Scientist: How does this 90-residue minibinder sit on its target, dTDP-4-dehydrorhamnose 3,5-epimerase from Undibacterium?

Target: MSGQNGLVAKPTAISGLYVVERIKRGDQRGFFERIFCADTMQTLGWEGPIAQINHSFTAQQGTVRGLHYQLTPYAESKLVSCFAGAVWDVVVDVRHGSSSFLQHVAIELSAQNQTSLLIPPGCAHGFQTLTDKVDMFYCHSAKYAPDYEAGLNAFDTRLGLTWPLSVTQRSERDNGFAFMTENFEGVKL

Starting design: MSLIEVIIREDGRDRRRVIPADERMNPDNAAQVFRRGDQRVYIYRRRGIFFVILKRGNITIYYGYRGDEASVDFGDVRFRFRFIPAHRRR

Modelled complex:
Amino acid sequence: MSGQNGLVAKPTAISGLYVVERIKRGDQRGFFERIFCADTMQTLGWEGPIAQINHSFTAQQGTVRGLHYQLTPYAESKLVSCFAGAVWDVVVDVRHGSSSFLQHVAIELSAQNQTSLLIPPGCAHGFQTLTDKVDMFYCHSAKYAPDYEAGLNAFDTRLGLTWPLSVTQRSERDNGFAFMTENFEGVKL
Amino acid sequence: MSLIEVIIREDGRDRRRVIPADERMNPDNAAQVFRRGDQRVYIYRRRGIFFVILKRGNITIYYGYRGDEASVDFGDVRFRFRFIPAHRRR
């Protein structure tokens, strides 16, 4: 993808999941970088406007959040960015019938590497903080819909995820996600 | 010794690599099985999962697939991986 809108998208082996590089422009005063461009995101499969923009702060290194997704009709695209600190960011394809069903991608996102992750509907997302004091920024194509919220346990051995640090914190909700059965069907889109 | 067979299809031609499937391997000692331009591909297998590491310039992507076989595409190059255990049933 061209960088003329300040974003360069590179595909991954999971269809619709893109690594998005942000282009900083600056001088001695500081810098400017574009986080979201509607034209660019539409070409990558984003539908509709941004429904919500959310910010999370995570104080402690080793914290695991996720894995989260929303069911139809509130399945969503997300653009996930790290603007302070660093995370080990993980996406699992839970799209029913996908050729990459239950495959995962992990990537470091940090303030320094100028990298965002564009996640298509039907993928579960989570991360482990690699530093203290992490700020994450999320653009969502659908509203938070608690009745349609779903999750995967980050330590479900069927996922085979590797977390680079010892776990220091997890919410009760995230710790309580059920382990998948052999009959897990994922999200029908 | 258990092995990973890697078939790499590029420009309609196959190349074959065979590497150890060593449970001690990790991202730091994974076997490089492909190199073209700024792209590198590494693989290891642990606990029934193929871990494929794609490096493109300064970005590294870690990819995981559970099972004894995998077929993945990176651009116009197709990789096929097969786990060959040290003992096989007859």

Colleague: Nothing here is measured; the structures and all effects on binding are a model's predictions. The binder's sixth strand pairs with a target strand, with backbone hydrogen bonds from binder Y62 and G64 to target A106 and H104. Along that binder strand, I61, Y62, Y63 and Y65 lay their side chains against the target, while R66 reaches the backbone of target T157 and R158. From the fifth strand, binder I49 touches target G160.

Scientist: The first mutation is R56I, on the fifth strand, where the arginine only grazes target K10 and P11. What happens?

Colleague: Predicted binding is about the same, so the start remains the incumbent, the best design so far. The isoleucine hardly reaches target K10, and a new contact between binder I59 and target E21 brings no evident gain.

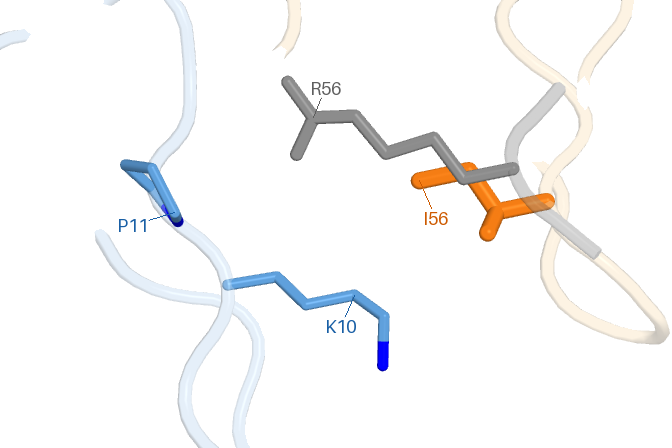
R56I beside target K10 and P11, with the old side chain gray, the new one orange and target residues blue. Only one of the repeated predictions is pictured each time, with dashes for its possible hydrogen bonds; some don't hold up in repeat predictions, and the text doesn't count them.

Scientist: What about G64T, at the glycine whose backbone pairs with target H104?

Colleague: It is strongly disfavored by the calculation, and the binder has no reliable placement. Threonine's branched side chain may crowd a spot where the strands approach closely.

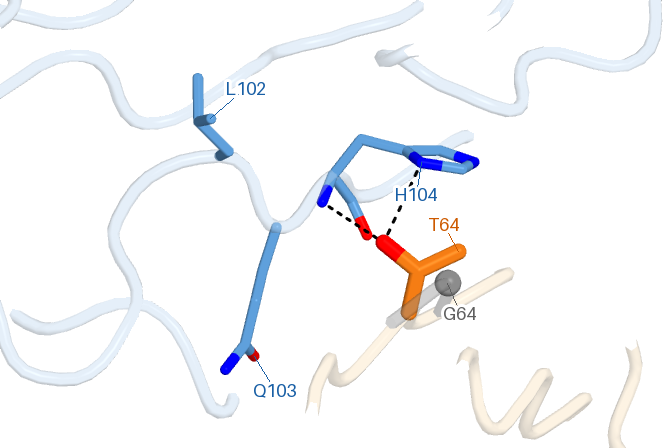
G64T with target L102, Q103 and H104.

Scientist: Next is R46V/Y63L. Binder R46, on the fourth strand, has no lasting target contact, while Y63 rests against target A13 and V105.

Colleague: The pair comes out far behind in the prediction, without a dependable pose. Losing the aromatic ring at the interface is the likelier cause, though this round cannot separate the mutations.

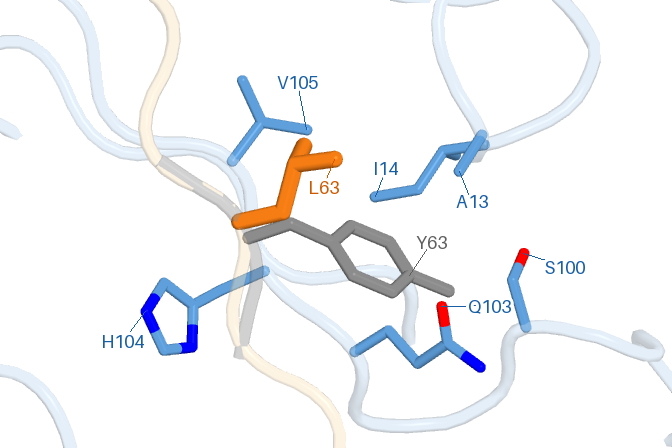
Y63L with target residues including A13, H104 and V105.

Scientist: And Y63V alone, replacing that same ring against target A13 and V105?

Colleague: It is a poorer predicted binder, again with an uncertain pose. Here the loss belongs to position 63. Valine suits strands, but is probably too short to cover the surface that tyrosine does.

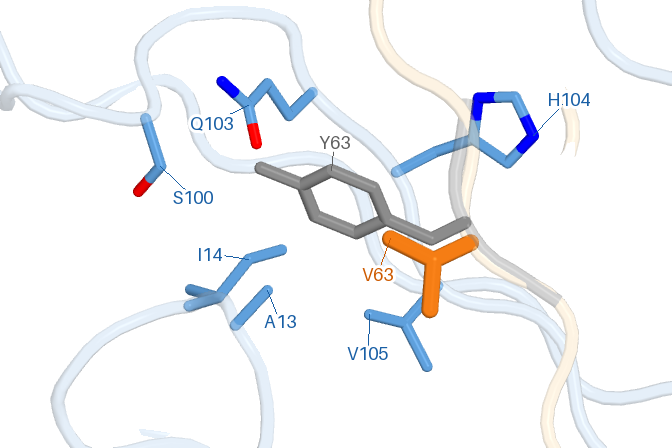
Y63V with target residues including A13, Q103 and V105.

Scientist: V72F changes a seventh-strand valine that makes no consistent contact with the target. How does it fare?

Colleague: It is predicted to bind far better and becomes the incumbent. The phenylalanine lies against target A13 and Q103, apparently bridging a gap that valine cannot. Binder Y65 also picks up target L102, and the backbones of binder G64 and S71 gain hydrogen bonds to target H104 and Q103, respectively.

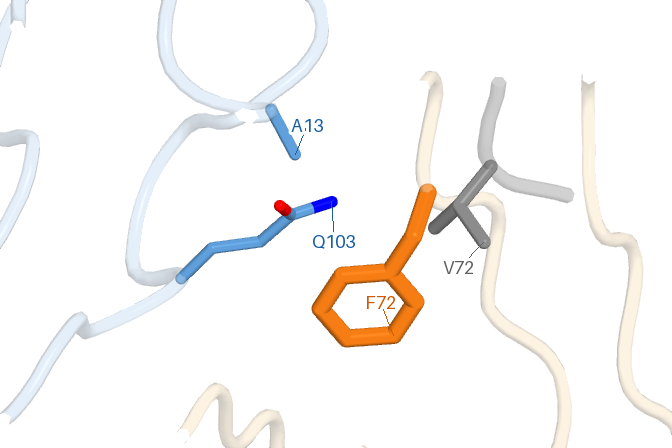
V72F with target A13 and Q103.

Scientist: Then comes Y63M/F72Y. Binder Y63 now touches target T12, A13 and V105 and hydrogen-bonds to the A13 backbone, while F72 meets target A13 and Q103.

Colleague: This is predicted to weaken binding greatly, and no convincing pose emerges. Methionine lacks tyrosine's ring and hydroxyl, while an added hydroxyl at 72 might disturb packing. Either could contribute.

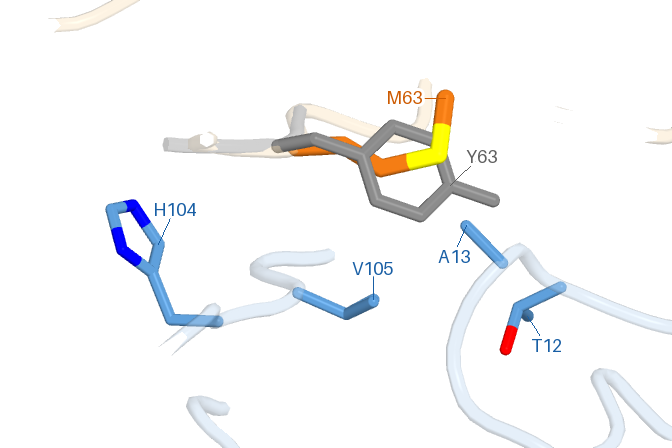
Y63M with target T12, A13, H104 and V105.

Scientist: What of Y63V/R66E? It replaces the same tyrosine, plus an arginine that bonds to the backbone of target T157 and leans on target R158.

Colleague: It is a much poorer predicted binder, too uncertainly placed to read contacts from. Valine at 63 is already unfavorable on its own in the starting design, so the glutamate's share is unclear.

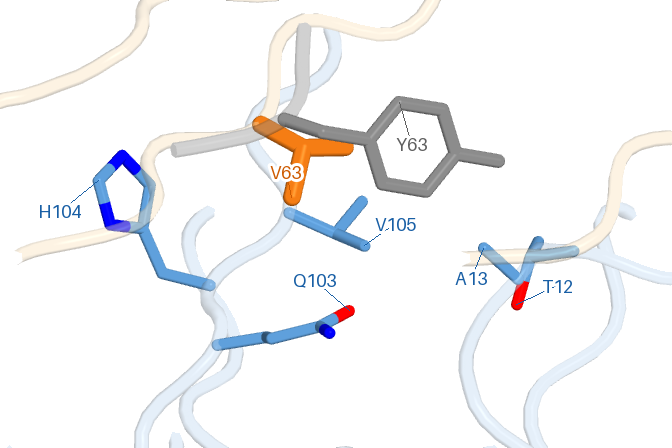
Y63V, laid onto the earlier design's pose, with target residues including T12, A13 and V105.

Scientist: Now F51Y/Y65L. Binder F51, on the fifth strand, brushes target G160 and T162, and binder Y65 sits against target L102 and Q103.

Colleague: The pair is favored by the calculation and joins F72 in the new incumbent. Y51 rests on target G160 and hydrogen-bonds to its backbone, while L65 keeps the contact with target Q103. Binder R66 trades packing against target R158 for a bond to its backbone, I49 leaves target G160, and G64 loses its extra bond to target H104 but stays paired. With so much shifting, neither mutation can take the credit alone.

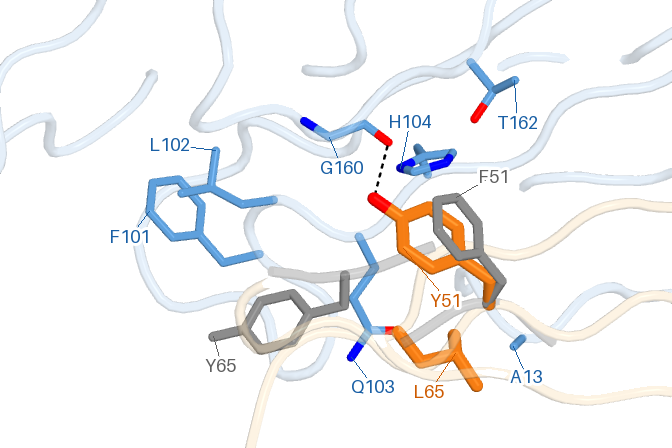
F51Y/Y65L with target residues including L102, Q103, G160 and T162.

Scientist: How about I59L, on the sixth strand? The isoleucine skims target I107, N113 and T115.

Colleague: It comes out level in the prediction, and the incumbent stays. Leucine settles against target V19 and I107, but those hydrophobic contacts yield no clear advantage.

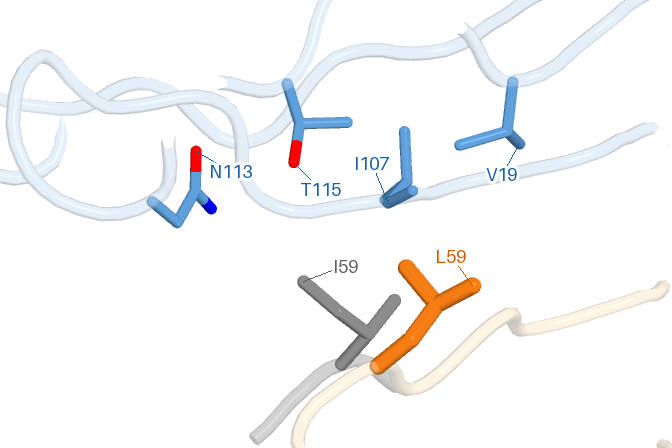
I59L with target V19, I107, N113 and T115.

Scientist: I59F/Y63I changes that lightly engaged isoleucine along with the tyrosine on target T12, A13 and V105. What follows?

Colleague: It is predicted to bind far worse. F59 reaches target V19 and T115, but I63 touches only target A13, without the hydrogen bond. That thinner coverage is a plausible cause, although the phenylalanine could also matter.

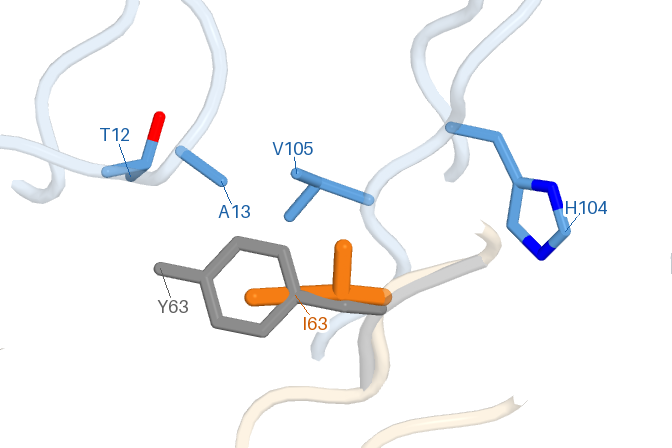
Y63I with target T12, A13, H104 and V105.

Scientist: Consider Y62L/R66W. Binder Y62 lies against target W88 and A106 and pairs with the A106 backbone, and binder R66 bonds to the backbone of target R158.

Colleague: The variant comes out behind in the prediction. L62 keeps the backbone pairing and target W88 but loses its packing against A106. W66 turns to target L102 and Q103, bonding to the L102 backbone, and binder I61 gains target I107. These additions seemingly fail to repay the loss of the tyrosine ring, the arginine's bond, or both.

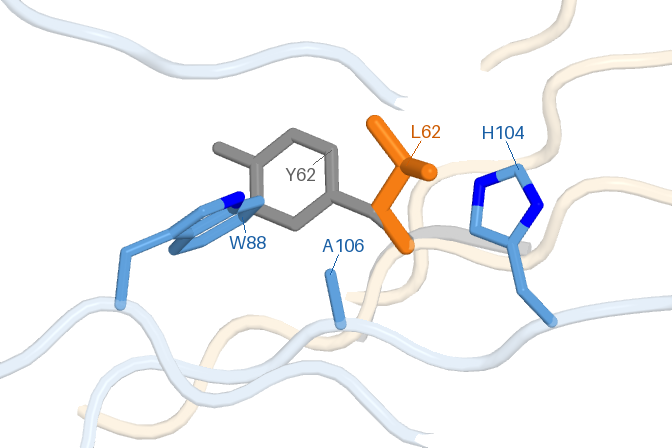
Y62L with target W88, H104 and A106.

Scientist: And G12D/Y51F? Binder G12 is in a loop with no regular target contact, and Y51 packs and hydrogen-bonds at target G160.

Colleague: Predicted binding is essentially unchanged, so the incumbent holds. Binder D12 stays unengaged, F51 only grazes target H104, G160 and T162, and binder I49 regains G160. The tyrosine's hydrogen bond thus looks dispensable, which hints that Y65L matters more in the earlier pair.

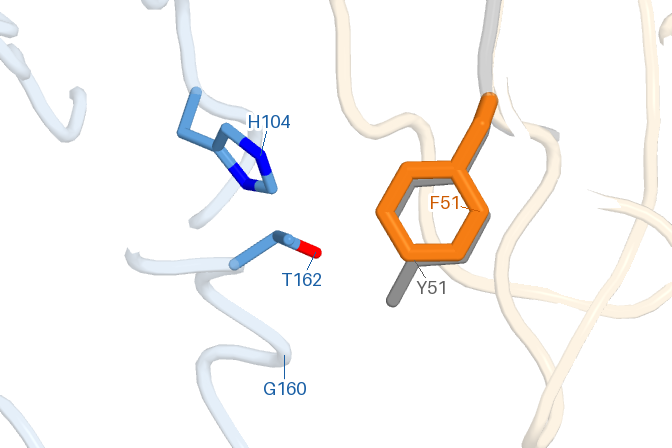
Y51F with target H104, G160 and T162.

Scientist: G64S/R66L alters the glycine paired with target H104 and the arginine bonded to target R158. What is the result?

Colleague: It is disfavored by the calculation. Yet S64 keeps the pairing and adds hydrogen bonding and packing with target H104, while L66 meets target L102 and Q103 and bonds to Q103 through its own backbone. The contacts do not readily explain the decline, though crowding at 64 or the missing arginine bond might.

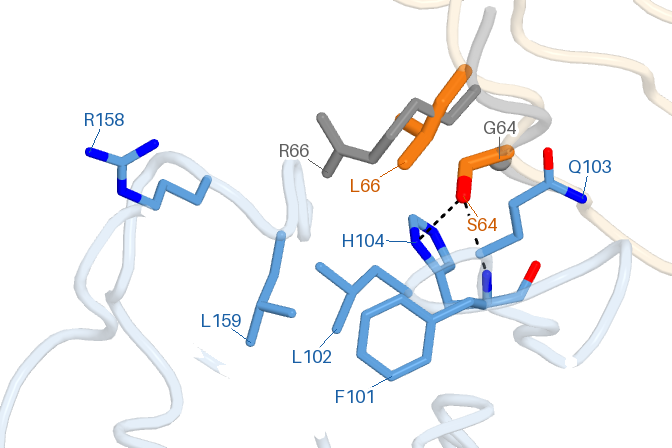
G64S/R66L with target residues including L102, Q103, H104 and R158.

Scientist: Next is R56D/F81L. Binder R56 now lies against target K10, which is also positive, and F81, on the eighth strand, has no persistent target contact.

Colleague: This is predicted to strengthen binding, and both mutations enter the incumbent. D56 forms a salt bridge with target K10, L81 remains unengaged, and binder R66 gains a bond to the backbone of target L102. Turning repulsion into attraction is the likely reason, and would fit neutral isoleucine making little difference earlier. An indirect effect of F81L remains possible.

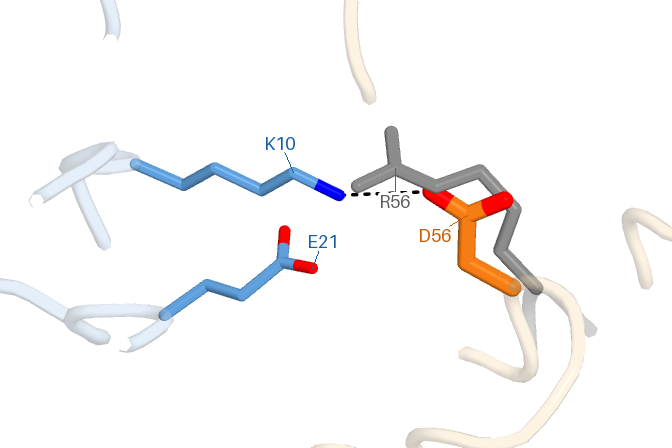
R56D with target K10 and E21.

Scientist: What about I61Y/Y63D? Binder I61 touches target V19, and Y63 still covers target T12, A13 and V105.

Colleague: It falls far behind in the prediction, with no trustworthy pose, and is not kept. A short, charged aspartate probably suits that largely nonpolar patch badly, and the bulkier residue at 61 may add to the cost.

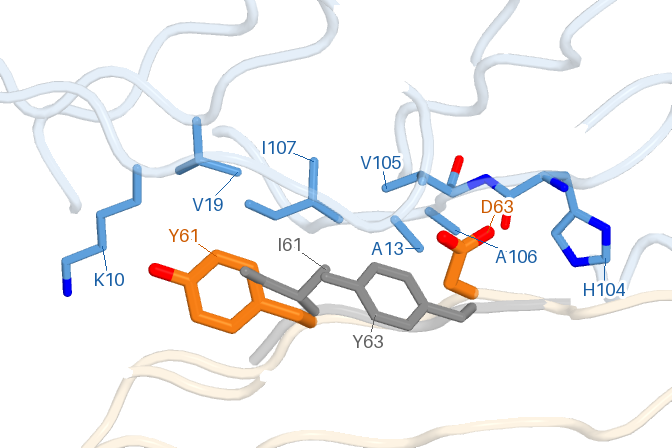
I61Y/Y63D, laid onto the earlier design's pose, with target residues including A13, V19 and V105.

Scientist: Which design is best overall?

Colleague: The one carrying F51Y/R56D/Y65L/V72F/F81L. It is a far better predicted binder than the start, and its interface is modelled with confidence.

Final design: MSLIEVIIREDGRDRRRVIPADERMNPDNAAQVFRRGDQRVYIYRRRGIFYVILKDGNITIYYGLRGDEASFDFGDVRFRLRFIPAHRRR

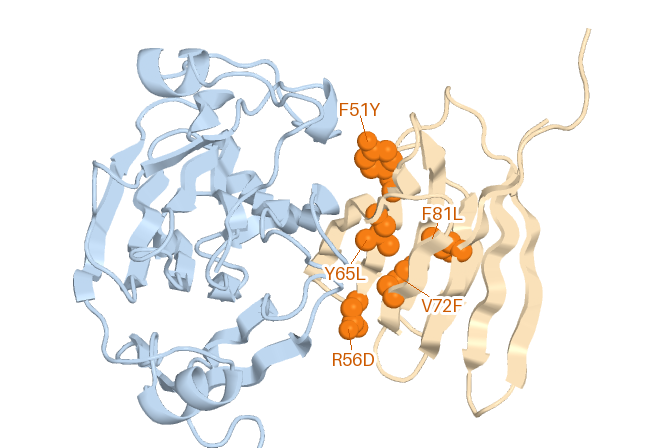
The final complex, with the target pale blue, the binder pale orange and side chains that differ from the start as orange spheres.

Scientist: So what does this target want from a binder?

Colleague: The predictions favor a strand paired with target H104 and A106, with glycine at binder position 64 and tyrosine at 63 covering target T12, A13 and V105. Phenylalanine at 72, reaching target A13 and Q103, gives the clearest gain from a single mutation. Paired mutations suggest, less firmly, aspartate at 56 opposite target K10, tyrosine at 62 against target W88, leucine at 65 on target Q103, and arginine at 66 bonding to the target backbone.

Binder positions 51 and 59 look more tolerant, taking phenylalanine or tyrosine and isoleucine or leucine, respectively. The predictions argue against threonine at 64 and, most consistently, against trading Y63 for an aliphatic or acidic residue, since every variant that does so comes out behind.